# Antibody variants against a DUF4440 domain-containing protein

The target is a DUF4440 domain-containing protein from Gammaproteobacteria.

Target sequence: MHTSLKKKLVELELYLLKADVRVSVQDLDQLIHDDFLEFGGSGISFGKKEVLKQLPREKCPEFSATAFELRHLSCDVAQLVYRATMKKPGEFITRYSLRSSLWRKSQGRWQMIFHQGTPCEPF

Starting antibody Fv, with heavy chain (HC) and light chain (LC) each numbered sequentially: VH: QVQLVQSGAEVKKPGASVKVSCKASGYTIKYYALHWVRQAPGQGLEWMGYIFSIIGLEKYNEKFRGKATMTSDTSASTAYMELSSLRSDDTAVYYCARNNKRTRALDYWGQGTTVTVSS VL: DIVMTQSPSTLSASVGDRVTITCKASQDIGIYLAWYQQKPGKAPKLLISDASSLQSGVPSRFSGSGSGTEFTLTISSLQPDDFATYFCQQYKTSSLTFGQGTKLEIK

All structures and outcomes here are computed predictions, and none has been tested by experiment.

## Candidate 1

HC isoleucine 55 to glycine is paired with HC leucine 57 to phenylalanine. Ile55 rests against target Gln30 and Leu31, and Leu57 against target Gln30 and Arg109.

Predicted affinity falls sharply, and the starting design remains the parent sequence. No reliable binding pose emerges. Lost hydrophobic packing is a plausible cause, but the two replacements cannot be judged separately.

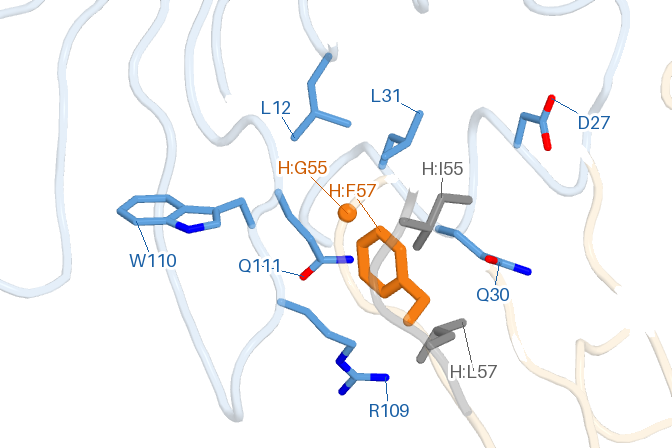
HC isoleucine 55 to glycine and leucine 57 to phenylalanine (old side chains gray, new orange), near target Gln30, Leu31 and Arg109 (blue). Dashes in these pictures mark polar contacts in a single prediction; the text counts only contacts that most of the models share.

## Candidate 2

The replacements are HC arginine 102 to threonine and HC arginine 104 to tyrosine. These CDR-H3 arginines contact target Val23 and Gln26, respectively.

The pair is strongly disfavored by the calculation and is dropped. The antibody's placement is too uncertain to show why.

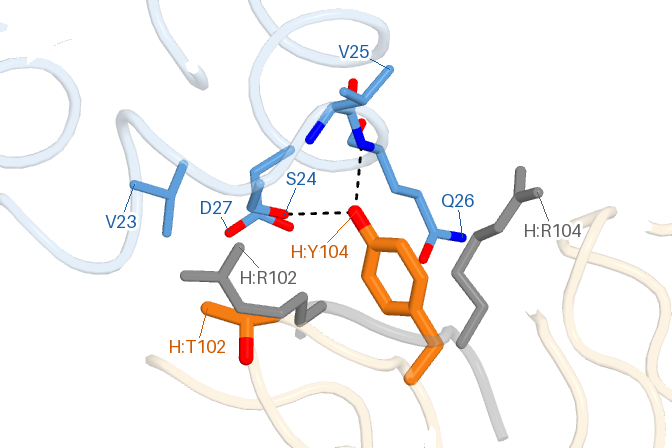
HC arginine 102 to threonine and arginine 104 to tyrosine, near target Val23 and Gln26.

## Candidate 3

In CDR-H1, HC tyrosine 31 to phenylalanine accompanies HC tyrosine 32 to isoleucine. Tyr31 lies against target Tyr15 and Lys18, with a backbone hydrogen bond to the former, while Tyr32 grazes target Asp20.

This candidate is predicted to bind far more weakly, so neither replacement is kept. Without a dependable pose, the cause remains open.

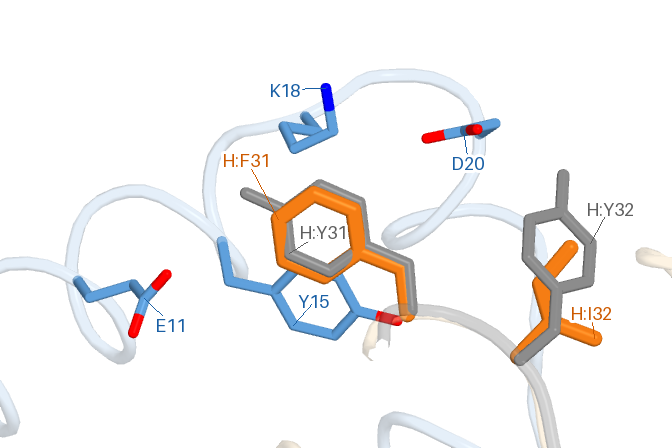
HC tyrosine 31 to phenylalanine and tyrosine 32 to isoleucine, overlaid on the parent's pose beside target Tyr15, Lys18 and Asp20.

## Candidate 4

HC glycine 56 to aspartate puts a negative charge at a CDR-H2 position that only brushes target Arg109.

Predicted affinity rises, and this becomes the parent sequence. HC Asp56 forms a salt bridge with target Lys8, which probably outweighs a lost contact between HC Ile54 and target Leu12.

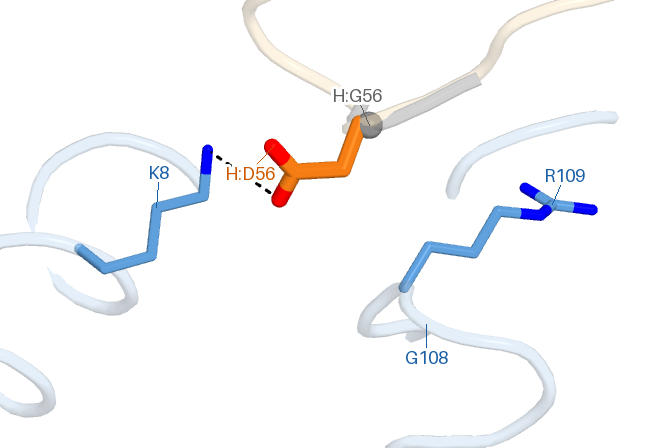
HC glycine 56 to aspartate, with target Lys8, Gly108 and Arg109.

## Candidate 5

HC lysine 30 to arginine changes the CDR-H1 residue that forms a salt bridge with target Glu11.

The replacement is predicted to be neutral and is not adopted. Arginine preserves the bridge, though it also sits near the like charge of target Lys8. Either basic side chain seems adequate.

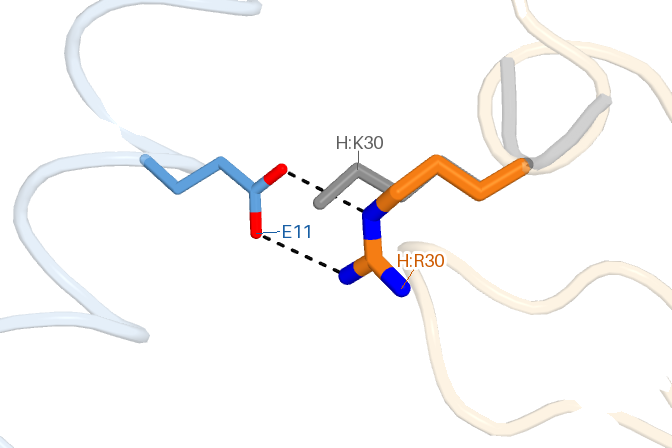
HC lysine 30 to arginine, beside target Glu11.

## Candidate 6

HC serine 53 to glycine removes a small CDR-H2 side chain in marginal contact with target Lys8.

Predicted affinity hardly moves, and serine stays. Glycine makes no lasting contact. HC Tyr32 gains a hydrogen bond to target Asp20 and HC Ile54 regains target Leu12, without evident net benefit.

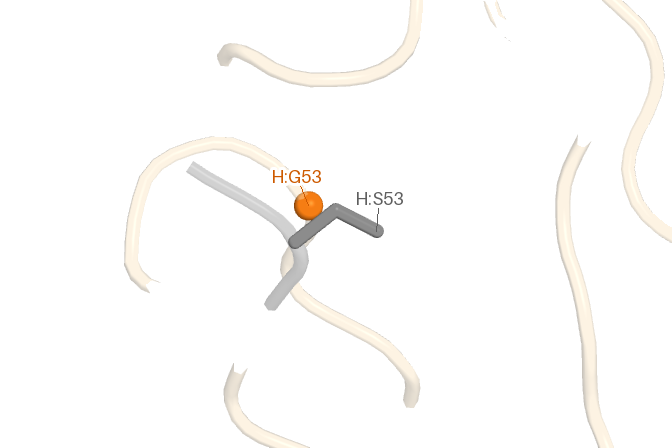
HC serine 53 to glycine, with no target residue near enough to draw.

## Candidate 7

HC tyrosine 32 to lysine exchanges a ring that skims target Asp20 for a flexible, positive side chain.

The candidate is predicted to bind more weakly and is set aside. Yet lysine forms a salt bridge with target Asp20, HC Tyr50 gains a hydrogen bond to target Gln30, and HC Leu57 settles against target Arg109. These gains do not explain the result. Perhaps the ring supports the surrounding loops in a way lysine cannot.

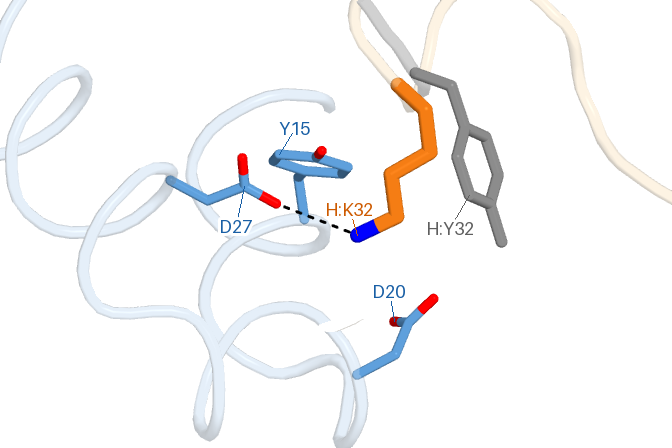
HC tyrosine 32 to lysine, with target Tyr15, Asp20 and Asp27.

## Candidate 8

HC asparagine 99 to arginine lengthens a CDR-H3 side chain that scarcely reaches target Gln26.

The calculation favors this replacement, which joins Asp56 in the parent sequence. Arginine lies against target Gln26 and hydrogen bonds to target Gln30, which also gains a bond from HC Tyr50. The likely advantage is a polar tip on a chain long enough to span the gap.

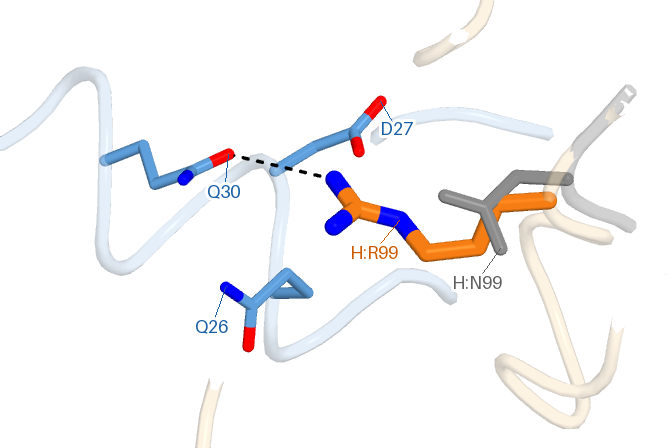
HC asparagine 99 to arginine, with target Gln26, Asp27 and Gln30.

## Candidate 9

HC leucine 57 to tyrosine places a ring where leucine leans on target Arg109.

Predicted binding is about the same, so leucine is retained. Tyrosine makes the same contact, suggesting that either bulky side chain serves. A new salt bridge from HC Arg99 to target Asp27 brings no clear advantage.

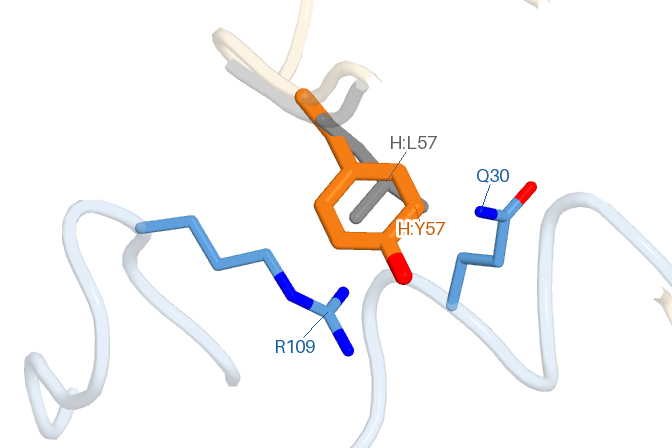
HC leucine 57 to tyrosine, near target Gln30 and Arg109.

## Candidate 10

HC leucine 57 to glycine puts the smallest residue at that same contact with target Arg109.

Predicted affinity falls, and the parent sequence stands. Glycine hardly reaches target Arg109, and HC Ile54 loses a backbone hydrogen bond to target Lys8. HC Arg99 trades its bond to target Gln30 for a salt bridge with target Asp27. Position 57 appears to need bulk, for packing or to steady the loop.

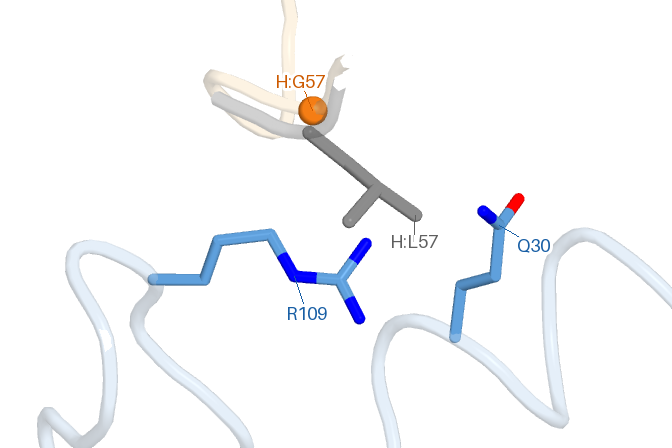
HC leucine 57 to glycine, near target Gln30 and Arg109.

## Candidate 11

HC arginine 99 to serine shortens the side chain that contacts target Gln26 and hydrogen bonds to target Gln30.

The replacement is predicted to be highly deleterious and is discarded. Serine has no stable contact with the target, and HC Tyr50 also loses its bond to target Gln30. This supports the idea that reach matters here.

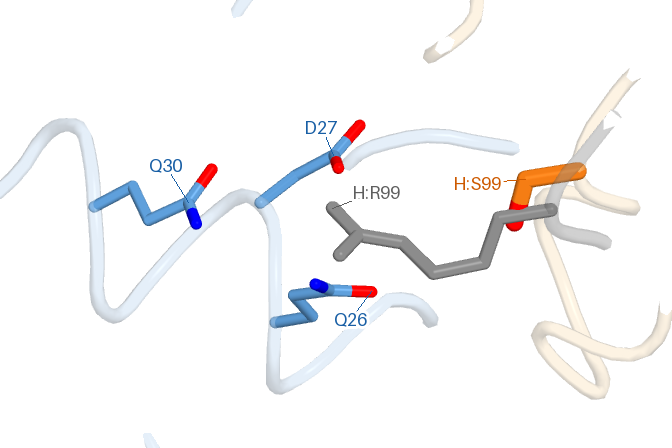
HC arginine 99 to serine, with target Gln26, Asp27 and Gln30.

## Candidate 12

HC tyrosine 50 to arginine is combined with HC aspartate 56 to asparagine. In CDR-H2, Tyr50 hydrogen bonds to target Gln30 and Asp56 pairs with target Lys8.

The calculation strongly disfavors the combination, leaving the parent sequence unchanged. No trustworthy pose is found. Removing the charge opposite target Lys8 may contribute, but so may the loss of the tyrosine.

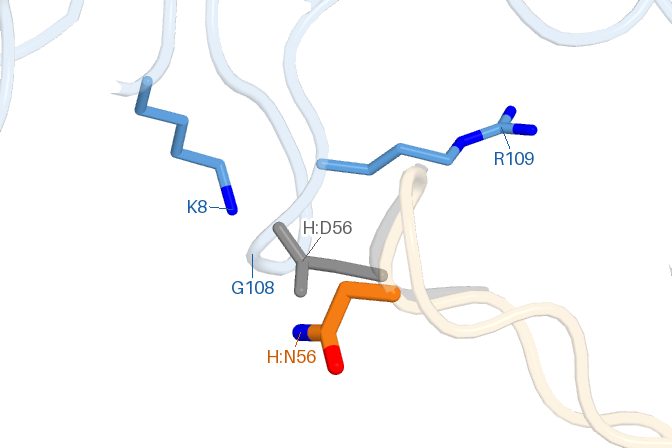
HC aspartate 56 to asparagine, with target Lys8, Gly108 and Arg109.

## Candidate 13

HC tyrosine 31 to asparagine replaces the ring lying against target Tyr15 and Lys18.

Predicted affinity is essentially unchanged, and tyrosine stays. Asparagine gives up target Lys18 but keeps both the packing and the backbone hydrogen bond with target Tyr15. The ring therefore seems dispensable.

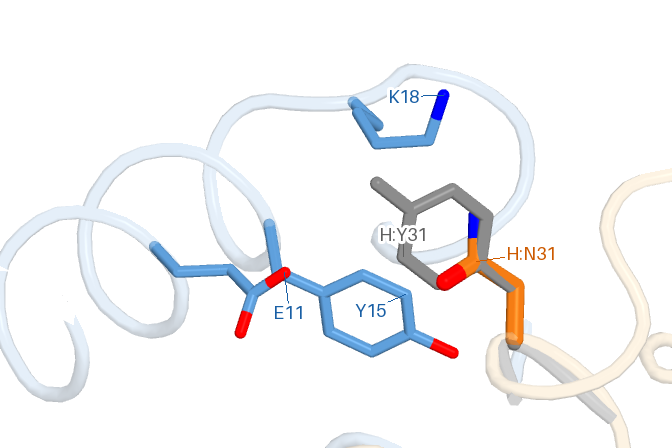
HC tyrosine 31 to asparagine, near target Glu11, Tyr15 and Lys18.

## Candidate 14

HC arginine 104 to glutamine removes the charge from a side chain resting on target Gln26.

The calculation has no real preference, so the replacement is not carried forward. Glutamine makes the same contact, which implies that a positive charge is unnecessary here.

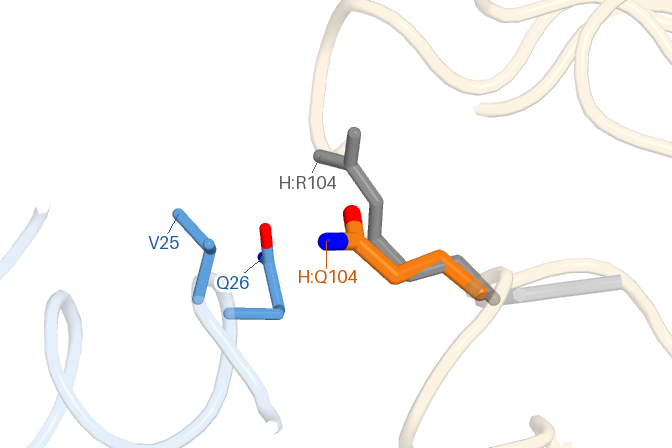
HC arginine 104 to glutamine, beside target Val25 and Gln26.

## Candidate 15

HC phenylalanine 52 to isoleucine swaps one hydrophobic residue for another in CDR-H2. The ring sits against target Asp27 and Gln30.

Predicted affinity drops steeply, and phenylalanine is kept. Isoleucine makes only glancing contact with both residues, and HC Arg99 loses its bond to target Gln30. A shorter, branched side chain probably cannot cover the helix as the flat ring does.

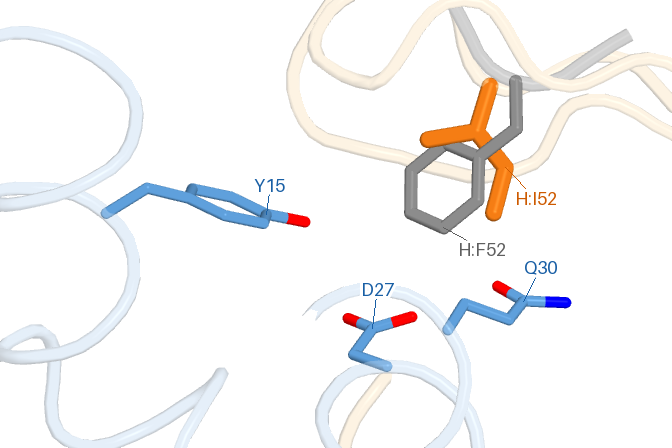
HC phenylalanine 52 to isoleucine, with target Tyr15, Asp27 and Gln30.

## Candidate 16

HC arginine 104 to glutamate comes with LC tyrosine 91 to glycine. HC Arg104 contacts target Gln26, while LC Tyr91, in CDR-L3, has no consistent target contact.

The candidate is predicted to bind more tightly and becomes the parent sequence. HC Glu104 keeps the packing and hydrogen bonds to the backbone of target Gln26. LC Gly91 just brushes that glutamine, and the backbone of LC Lys92 gains a hydrogen bond to it. Meanwhile, HC Tyr31 loses target Lys18, and HC Arg99 loses its bond to target Gln30.

Removing the ring may let both chains close around target Gln26, but neither replacement can be credited alone.

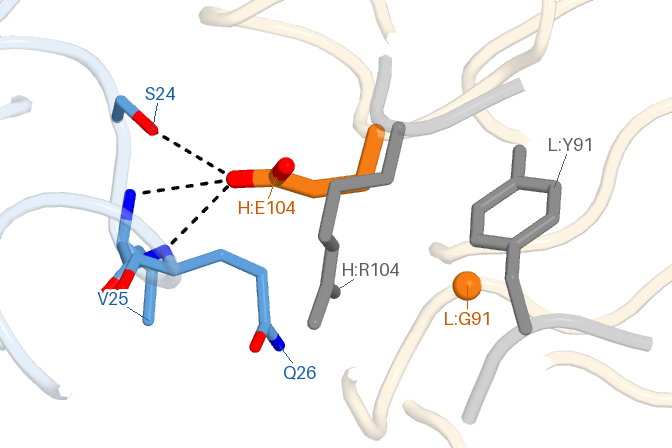
HC arginine 104 to glutamate and LC tyrosine 91 to glycine, near target Ser24, Val25 and Gln26.

## Candidate 17

HC arginine 99 to tyrosine alters a residue that now contacts target Gln26 and forms a salt bridge with target Asp27.

Much weaker binding is predicted, and arginine remains. Tyrosine lacks the bridge and only grazes target Gln26. HC Glu104 loses its hydrogen bond, and HC Lys101 loses target Val21 and its backbone bond to target Ser24. New contacts of HC Lys101 with target Asp27 and HC Arg102 with target Asp20 apparently fail to compensate. Size alone seems no substitute for arginine's flexible reach and charged tip.

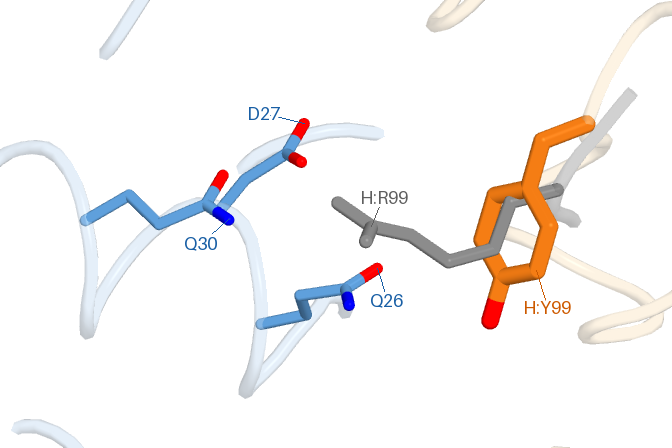
HC arginine 99 to tyrosine, with target Gln26, Asp27 and Gln30.

## What the predictions favor

The best design is candidate 16, which carries HC Asp56, HC Arg99, HC Glu104 and LC Gly91. It is predicted to bind far more tightly than the start, with a confidently modelled interface.

Final sequence: VH: QVQLVQSGAEVKKPGASVKVSCKASGYTIKYYALHWVRQAPGQGLEWMGYIFSIIDLEKYNEKFRGKATMTSDTSASTAYMELSSLRSDDTAVYYCARRNKRTEALDYWGQGTTVTVSS VL: DIVMTQSPSTLSASVGDRVTITCKASQDIGIYLAWYQQKPGKAPKLLISDASSLQSGVPSRFSGSGSGTEFTLTISSLQPDDFATYFCQQGKTSSLTFGQGTKLEIK

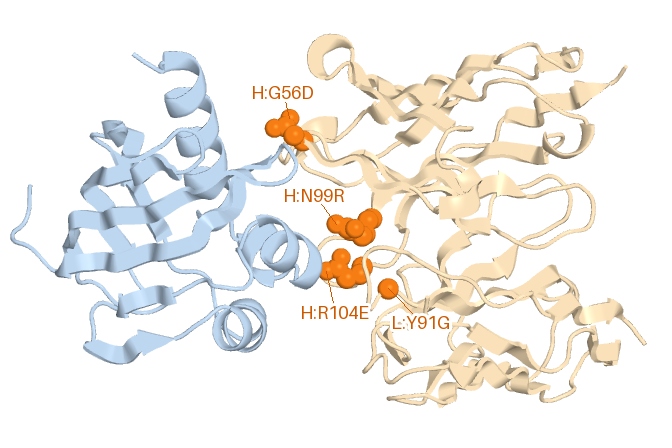
The final complex, with the target pale blue, the antibody pale orange and side chains that differ from the start as orange spheres.

The heavy chain carries most of the interface with this largely helical site. The predictions favor matched charges: a basic residue at HC 30 for target Glu11, aspartate at HC 56 for target Lys8, and arginine at HC 99 for target Gln26 and Asp27. They also favor an aromatic ring at HC 52 against target Asp27, and bulk at HC 57 against target Arg109. Around target Gln26, HC Glu104 and LC Gly91 are favored as a pair.

HC Ile54 and Lys101 both contact target Tyr15 and nearby residues, but neither is varied. HC Tyr50, Ile55 and Arg102 change only within strongly disfavored pairs, so keeping them is the cautious choice. HC 31 tolerates asparagine, and HC 53 tolerates glycine.

The calculations argue against glycine at HC 57, isoleucine at HC 52, and short side chains or tyrosine at HC 99. They also disfavor lysine at HC 32, where a new salt bridge comes with lower predicted affinity.